Interviewer: The target is an HIT domain-containing protein from Actinomycetes, with this sequence: MSDDWRTDRIGAALRGENPTVLRRLQAGFAVIGDVQFLPGYSVLLVDEAGVQRLSDLPRAKRLAFLSDMDRLGEAVERACRRLDPAFRRVNLEILGNTDPFLHAHVWPRFAWESPEAVGKPVWLYPPDRWRDERFRLGPEHDALREAIGSELDLLASTL

The starting minibinder is: MSSDEEFRETVRLMAEVARERVKSSKDPDDEIEMGYNDGDDGRYVVQIVVSKKGDKKPKVRVYIINSDDDDEFYDALDDFDDLE

In silico complex, binder last:
């Protein structure tokens, strides 16, 4: 009901009030993305307020954040590959241009993407995909969220 | 460390993480693609591609993505081909 967490995603996550959190990792929160035109889209949020870019972090935490991104990428890959035979790979992106906090994007990519999009980075998708209600995160994505969370749990147990 | 040195360090770290994942993959032709932008105006987004071909050591390639030409990439950062 409330959208207060959208105005302070990291603070809400730290308080346990961000409803998109899948799991807390070493240096970030793995969250499910607000749009799902590529189902499984997930985001890693840095777990510290005031950090805007990767180089703001001391080297040890920078490496932990990158390791968390890779782990979220692997979890998304395992979940998506199991659920959709058209799954191809994940793209991992740190682009930081519009939001004043460090975050990484994990985009699953699929063979059913249009010919115009399949070979290009996701930020080149038509902007209406981010605004189209058909692709908004909703209850129909609950099974996908659970699958990604479970893969994160399995990856944590094998370290 | 200069801004250029920090950028190259970050690209190197990202590539190292990706290389370890590709190296351990069961798919002999596995590949991971990463995008990075340091947030500075006027800087192009870089694409980091790490790929394995059969039993070969994973290769790292870094390209600058020119947003003015959506369909083309430039290979401007060959220095990262030798990352371990």
């Amino acid at each position: 009901m409330s959208d207060d967490w959208r105005t302070d995603r990291i603070g809400a996550a730290l308080r346990g009030e961000n409803p998109t959190v899948l799991r807390r990792l070493q240096a970030g929160f793995a969250v499910i993305g607000d749009v799902q035109f590529l189902p499984g889209y997930s985001v890693l949020l840095v777990d510290e307020a005031g950090v805007q870019r990767l180089s703001d972090l001391p080297r040890a935490k920078r490496l932990a954040f990158l390791s968390d991104m890779d782990r979220l990428g692997e979890a998304v890959e395992r979940a998506c590959r199991r659920l959709d035979p058209a799954f191809r790979r994940v793209n991992l992106e740190i682009l930081g241009n519009t939001d004043p906090f460090l975050h990484a994007h994990v985009w699953p990519r699929f063979a059913w993407e249009s010919p115009e999009a399949v070979g290009k980075p996701v930020w080149l998708y038509p902007p209406d995909r981010w605004r189209d209600e058909r692709f908004r995160l909703g209850p129909e994505h609950d099974a996908l969220r659970e699958a990604i969370g479970s893969e994160l749990d399995l990856l944590a147990s094998t370290l | 460390m200069s801004s250029d040195e920090e950028f190259r360090e970050t690209v190197r770290l990202m590539a190292e993480v990706a290389r370890e994942r590709v190296k351990s993959s069961k798919d002999p032709d596995d590949e991971i693609e990463m995008g990075y932008n340091d947030g500075d105006d006027g800087r192009y987004v870089v694409q980091i591609v790490v790929s394995k071909k059969g039993d070969k050591k994973p290769k790292v390639r870094v390209y600058i993505i020119n947003s003015d030409d959506d369909d083309e990439f430039y290979d401007a950062l060959d220095d990262f081909d030798d990352l371990e």

Designer: Every structure and binding effect here is a prediction from evaluating modelled interfaces, not a measurement.

Interviewer: The first step pairs M34T, in the binder's first strand, with D70Y, in a loop. What happens?

Designer: The pair is strongly disfavored by the calculation. In the parent sequence, M34 rests against target L92, while binder D70 only grazes target K120 and L124. The variant has no reliable bound structure. Shorter, polar threonine may cover the leucine poorly, but this step cannot separate the edits.

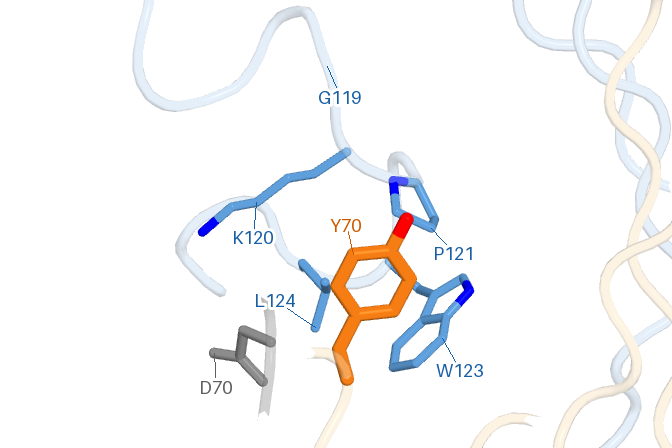
D70Y near target K120, P121 and L124, with the old side chain gray, the new one orange and target residues blue. Only one of the repeated predictions is pictured each time, with dashes for its possible hydrogen bonds; the description keeps to bonds found in a majority of the models.

Interviewer: What about D40N, in a loop, with V45Y, in the second strand?

Designer: Predicted binding is essentially unchanged, so the parent sequence stays. Neutral asparagine gives up D40's salt bridge to target R53, and binder D71 loses its bridge to target K120. Tyrosine meets the same target residues as valine, L95 and W123, so its bulk finds no new partner.

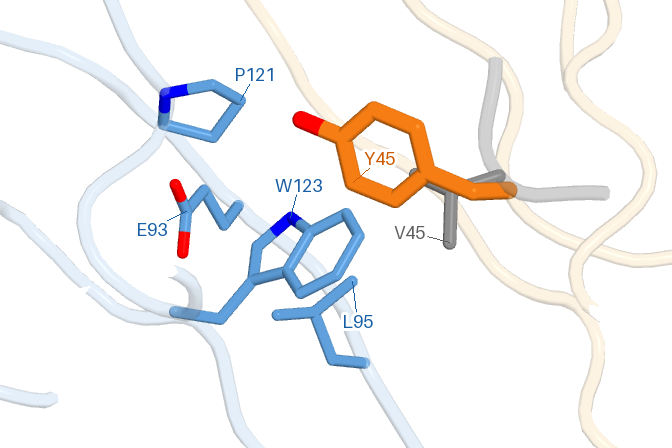
V45Y with target E93, L95, P121 and W123.

Interviewer: R21K in the first helix and E31D in the first strand both preserve charge. How do they fare?

Designer: Predicted binding is reduced, and neither is kept. Binder R21 forms salt bridges with target D70 and E77, and binder E31 pairs with target R89. The variant cannot be placed with confidence, but I infer that reach or shape matters alongside charge at one or both positions.

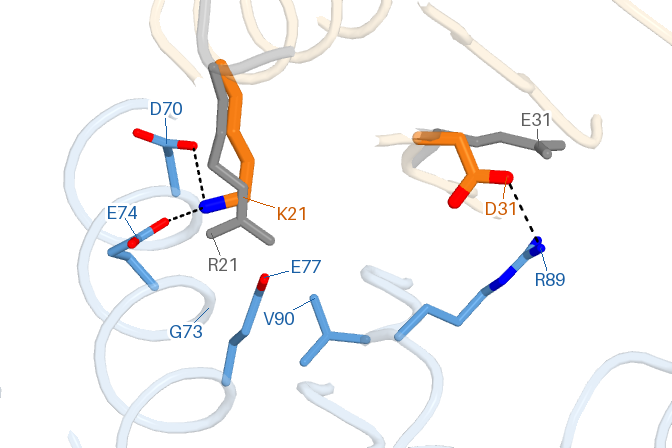
R21K and E31D with target D70, E74, E77 and R89.

Interviewer: And E9S in that helix, with G35S in the strand?

Designer: This step is computed to be favorable and gives a new parent sequence. Position 9 loses its salt bridge to target R59. Binder S35 keeps glycine's backbone hydrogen bonds to target L92 and I94, while its side chain lies against E93 and hydrogen-bonds to W123. Binder L13 and S67 also gain packing, on target R59 and W123 respectively. Serine generally suits a strand better than glycine, which may contribute.

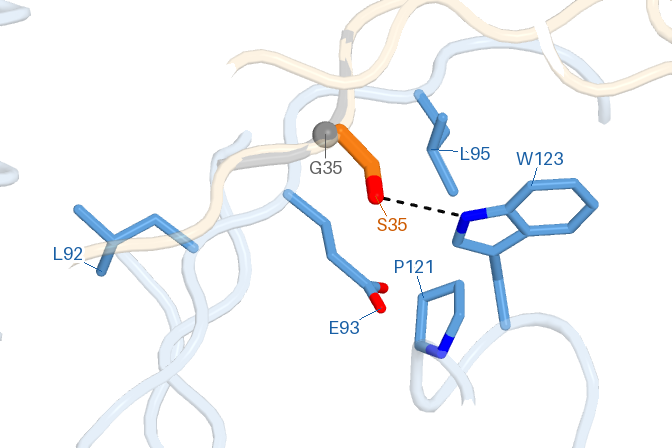
G35S with target L92, E93, L95 and W123.

Interviewer: What do E31H and E33N do along the same strand?

Designer: They are disfavored by the calculation and dropped. Histidine packs and hydrogen-bonds with target R89, which E31 only brushes in this parent's model. Binder N33 keeps the backbone bond to target L92. Those contacts don't explain the decline, though removing negative charge near an arginine might.

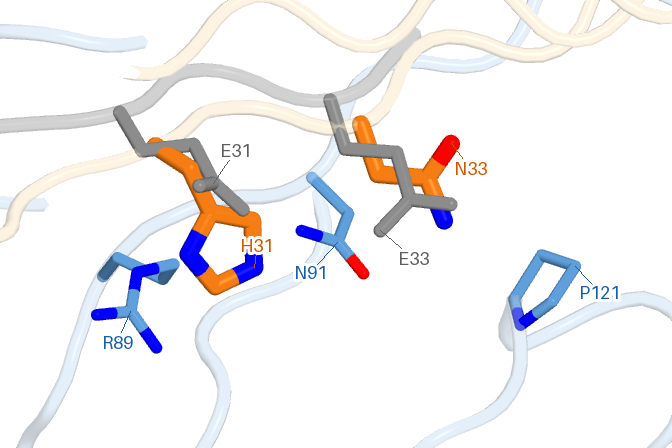
E33N and E31H with target R89, N91 and P121.

Interviewer: How about M14L in the helix and I32Y in the strand?

Designer: Predicted binding is reduced, so the parent sequence stands. Binder M14 reaches target L66 and I94, whereas leucine reaches only L66. Tyrosine sits more firmly on target L92 than isoleucine does, and neighboring packing shifts. Methionine's flexible length may suit this hydrophobic patch better, although the tyrosine could also be responsible.

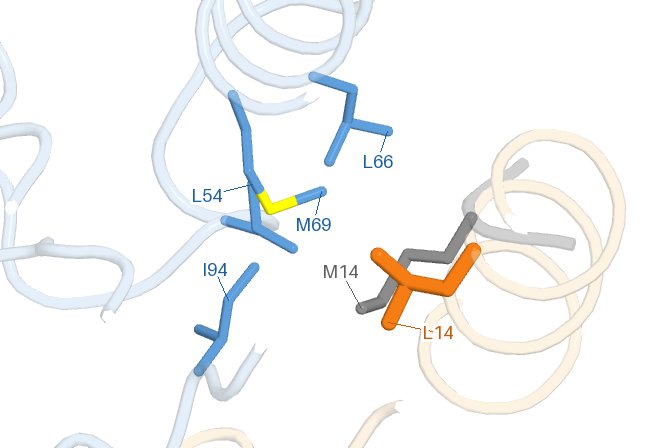
M14L with target L54, L66, M69 and I94.

Interviewer: What if D70Y comes with V17L, in the helix?

Designer: That combination is favored by the calculation, and both edits carry forward. Binder L17 contacts target L66 and D70, as valine does. Binder Y70 lays its ring against target P121 and L124, a nonpolar surface that plausibly suits it better than aspartate. Elsewhere, binder E33 gains contact with target N91, and binder I65 leaves target W123. This result makes M34T the likelier cause of the first step's decline.

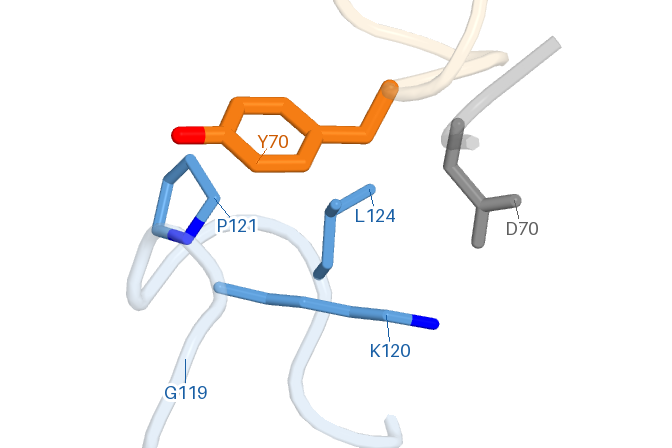
D70Y with target G119, K120, P121 and L124.

Interviewer: Now take E33F and N37Q, both in the first strand.

Designer: They are computed to be strongly unfavorable and are discarded. Both keep their backbone bonds, to target L92 and I94 respectively. Phenylalanine trades glutamate's contact with target N91 for R89, while glutamine picks up target L95 and binder V45 loses it. Such modest shifts don't account for so large a drop.

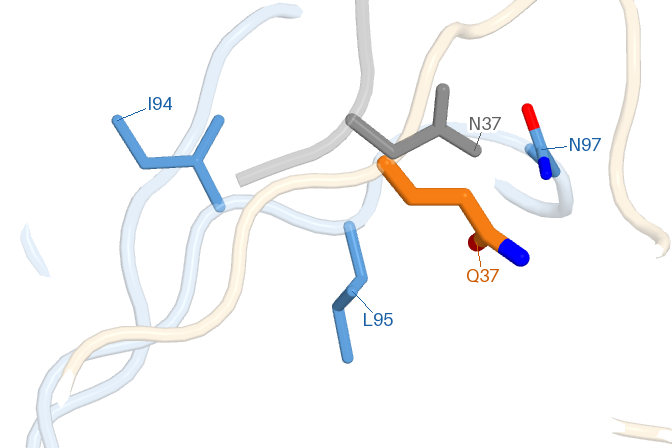
N37Q with target I94, L95 and N97.

Interviewer: What comes of combining S9E, L13E, S35A and N37Q?

Designer: Predicted binding is improved, and this becomes the parent sequence. Restored binder E9 forms salt bridges with target R59 and R62. Binder E13 still touches target L63, though no longer L66. Alanine at 35 retains the backbone pairing and fits against target E93 and W123, while binder Q37 adds packing on target L95. No edit can claim the gain alone, but glutamine's presence here casts suspicion on E33F in the previous step.

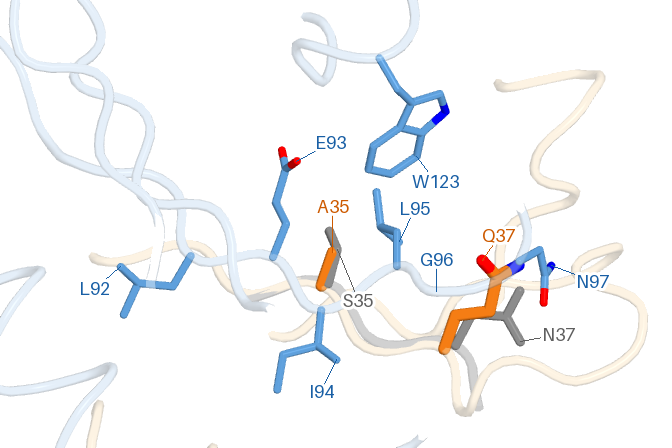
S35A and N37Q with target E93, I94, L95 and W123.

Interviewer: And E9D, A35Y, Q37K and D40E together?

Designer: Predicted binding stays about level, and the edits are not adopted. Aspartate at 9 keeps the bridges to target R59 and R62. Tyrosine at 35 extends its packing to target N91 and P121, and binder D27 gains a bridge to target R81. However, binder K37 loses target L95, and binder E40 loses the bridge to target R53. Gains and losses may cancel.

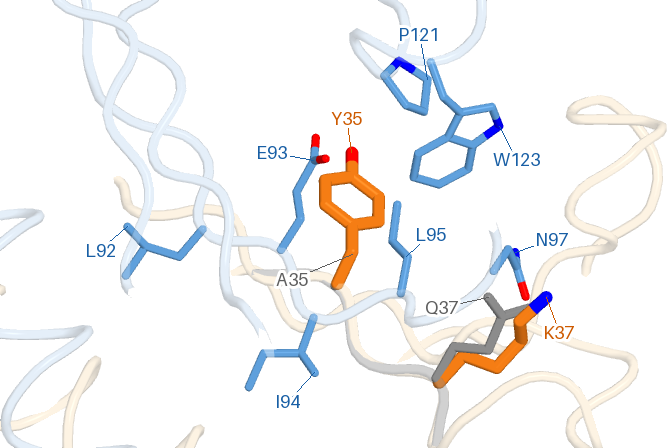
A35Y and Q37K with target N91, E93, L95, P121 and W123.

Interviewer: What is the result of E31Q, E33F and Q37H, plus S51R in the second strand?

Designer: Predicted binding is sharply reduced, and the parent sequence is retained. No dependable complex emerges, so I can only describe the old contacts. Binder E31 pairs with target R89, E33 lies against target N91, Q37 lies against target L95, and S51 has no consistent partner. Removing acids and adding arginine may make the binder less suited to the surface around target R89.

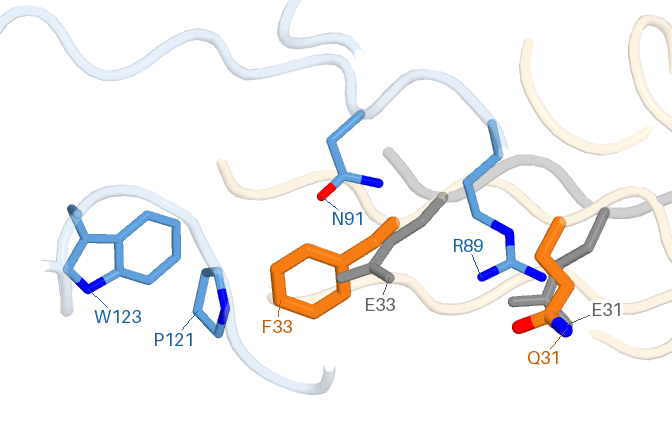
E33F and E31Q with target R89, N91, P121 and W123.

Interviewer: Suppose E31Q is paired with R21K instead.

Designer: The calculation strongly disfavors that, so neither edit is kept. Lysine bridges to target E74 in place of arginine's partners, D70 and E77. Neutral glutamine loses the salt bridge to target R89. Binder D38 also loses its hold on target R53, L54 and S55. Arginine's broad charged tip may span the acidic patch better than lysine can, although position 21 never changes alone.

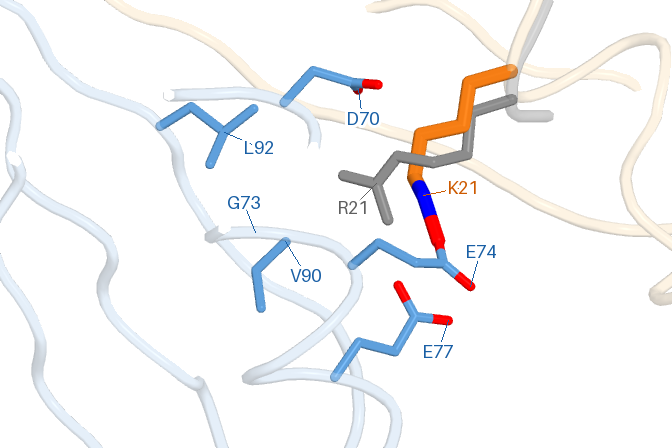
R21K with target D70, G73, E74 and E77.

Interviewer: How does A35L fare with the loop edit D41Y?

Designer: It is computed to be unfavorable, and both edits are set aside. Leucine reproduces alanine's contacts without adding a partner. Binder D41 only skims target N97, and tyrosine finds no lasting contact. Binder D38 loses its hydrogen bonds to the backbone of target L54 and S55, so a disturbed loop may be the cost. Bulk at 35 is a weaker explanation, since tyrosine there appears in a neutral step.

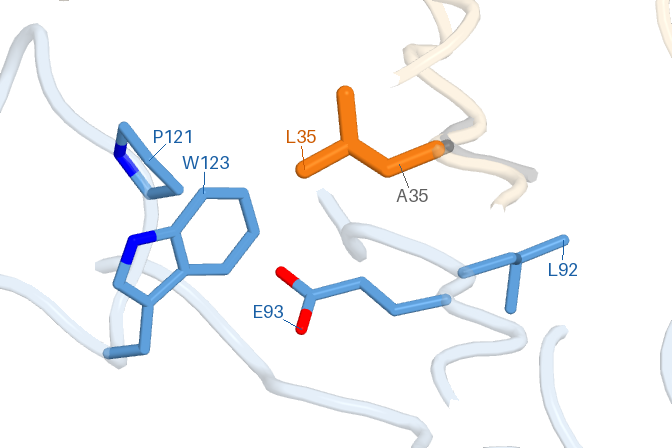
A35L with target L92, E93, P121 and W123.

Interviewer: What about D38E and D40S, within that loop?

Designer: They are heavily disfavored by the calculation and go no further. The variant's placement is uncertain. In the parent sequence, binder D38 lies against target R53 and hydrogen-bonds to L54 and S55, while binder D40 bridges to R53. Other variants lose that bridge with little net effect, so I suspect D38E: an extra methylene could misplace the carboxylate.

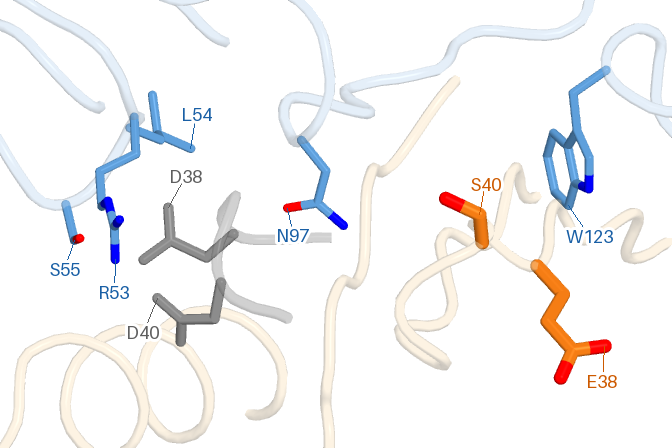
D38E and D40S near target R53, L54 and S55, with the variant overlaid on the parent's bound position.

Interviewer: And the loop edits K53N and S67T?

Designer: Predicted binding is improved, and both join the parent sequence. Binder position 53 makes no stable target contact either way. Binder S67 only grazes target W123, whereas threonine packs against it and makes a hydrogen bond involving the backbone. The added methyl group plausibly suits tryptophan, though K53N could act indirectly. Binder R21 and Q37 also gain packing on target D70 and G96 respectively, while binder Y70 loses target K120.

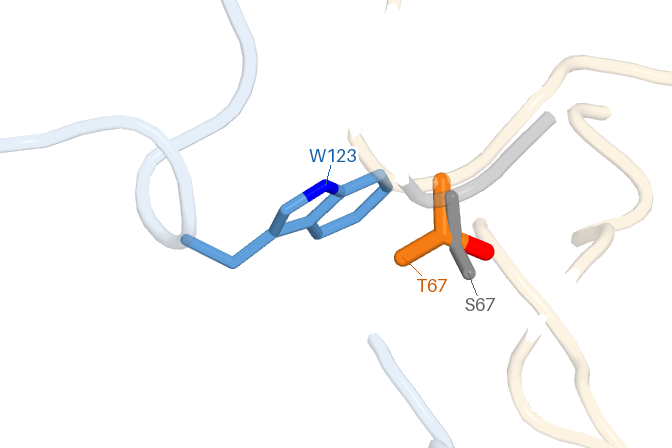
S67T with target W123.

Interviewer: What happens with E13N, D27M, E31I and Y70H?

Designer: Predicted binding is about the same, so the parent sequence remains. Binder N13 keeps target L63 but loses L66, which E13 touches in this parent. Binder H70 keeps target P121 but loses L124. Binder M27 gains packing on target R81, and I31 rests against target R89 without a salt bridge. Binder I32 and E33 add contacts along the target's strand, perhaps compensating. The charge at 31 therefore seems replaceable in some settings.

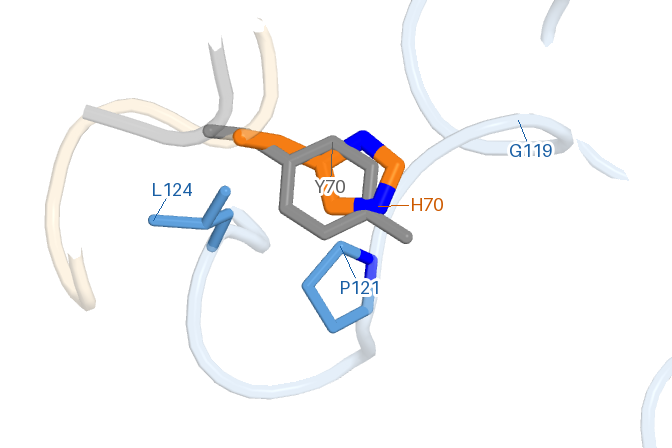
Y70H with target G119, P121 and L124.

Interviewer: Which design comes out best overall?

Designer: The one carrying L13E, V17L, G35A, N37Q, K53N, S67T and D70Y. Its interface is confidently modelled, and its predicted binding is greatly improved over the start. Its sequence is: MSSDEEFRETVREMAELARERVKSSKDPDDEIEMAYQDGDDGRYVVQIVVSKNGDKKPKVRVYIINTDDYDEFYDALDDFDDLE

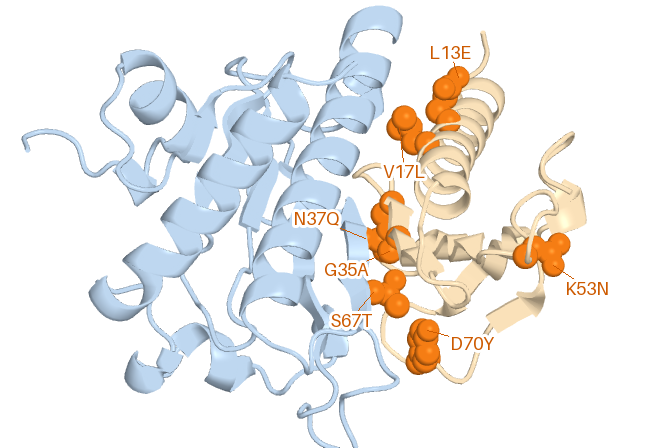
The whole final complex, with the target pale blue, the binder pale orange and side chains that differ from the start as orange spheres.

Interviewer: What does this target want from a binder?

Designer: The predictions favor a strand whose backbone pairs with target L92 and I94 through binder positions 33, 35 and 37. Alanine or serine suits 35, beside target E93 and W123, and glutamine at 37 reaches target L95. Hydrophobic binder residues M14, L17 and M34 cover the patch around target L66 and L92, while T67 and Y70 meet target W123, P121 and L124.

Around that core, they favor arginine at 21 for target D70 and E77, and aspartate at 38 beside target R53 and S55. Acids at 9, 31 and 40 complement target arginines, but each is absent from some variant that holds level or improves.

The edits to avoid are chiefly R21K, E33F, M34T and D38E, with caution about E31Q. Each appears only in disfavored combinations, so its individual cost remains an inference.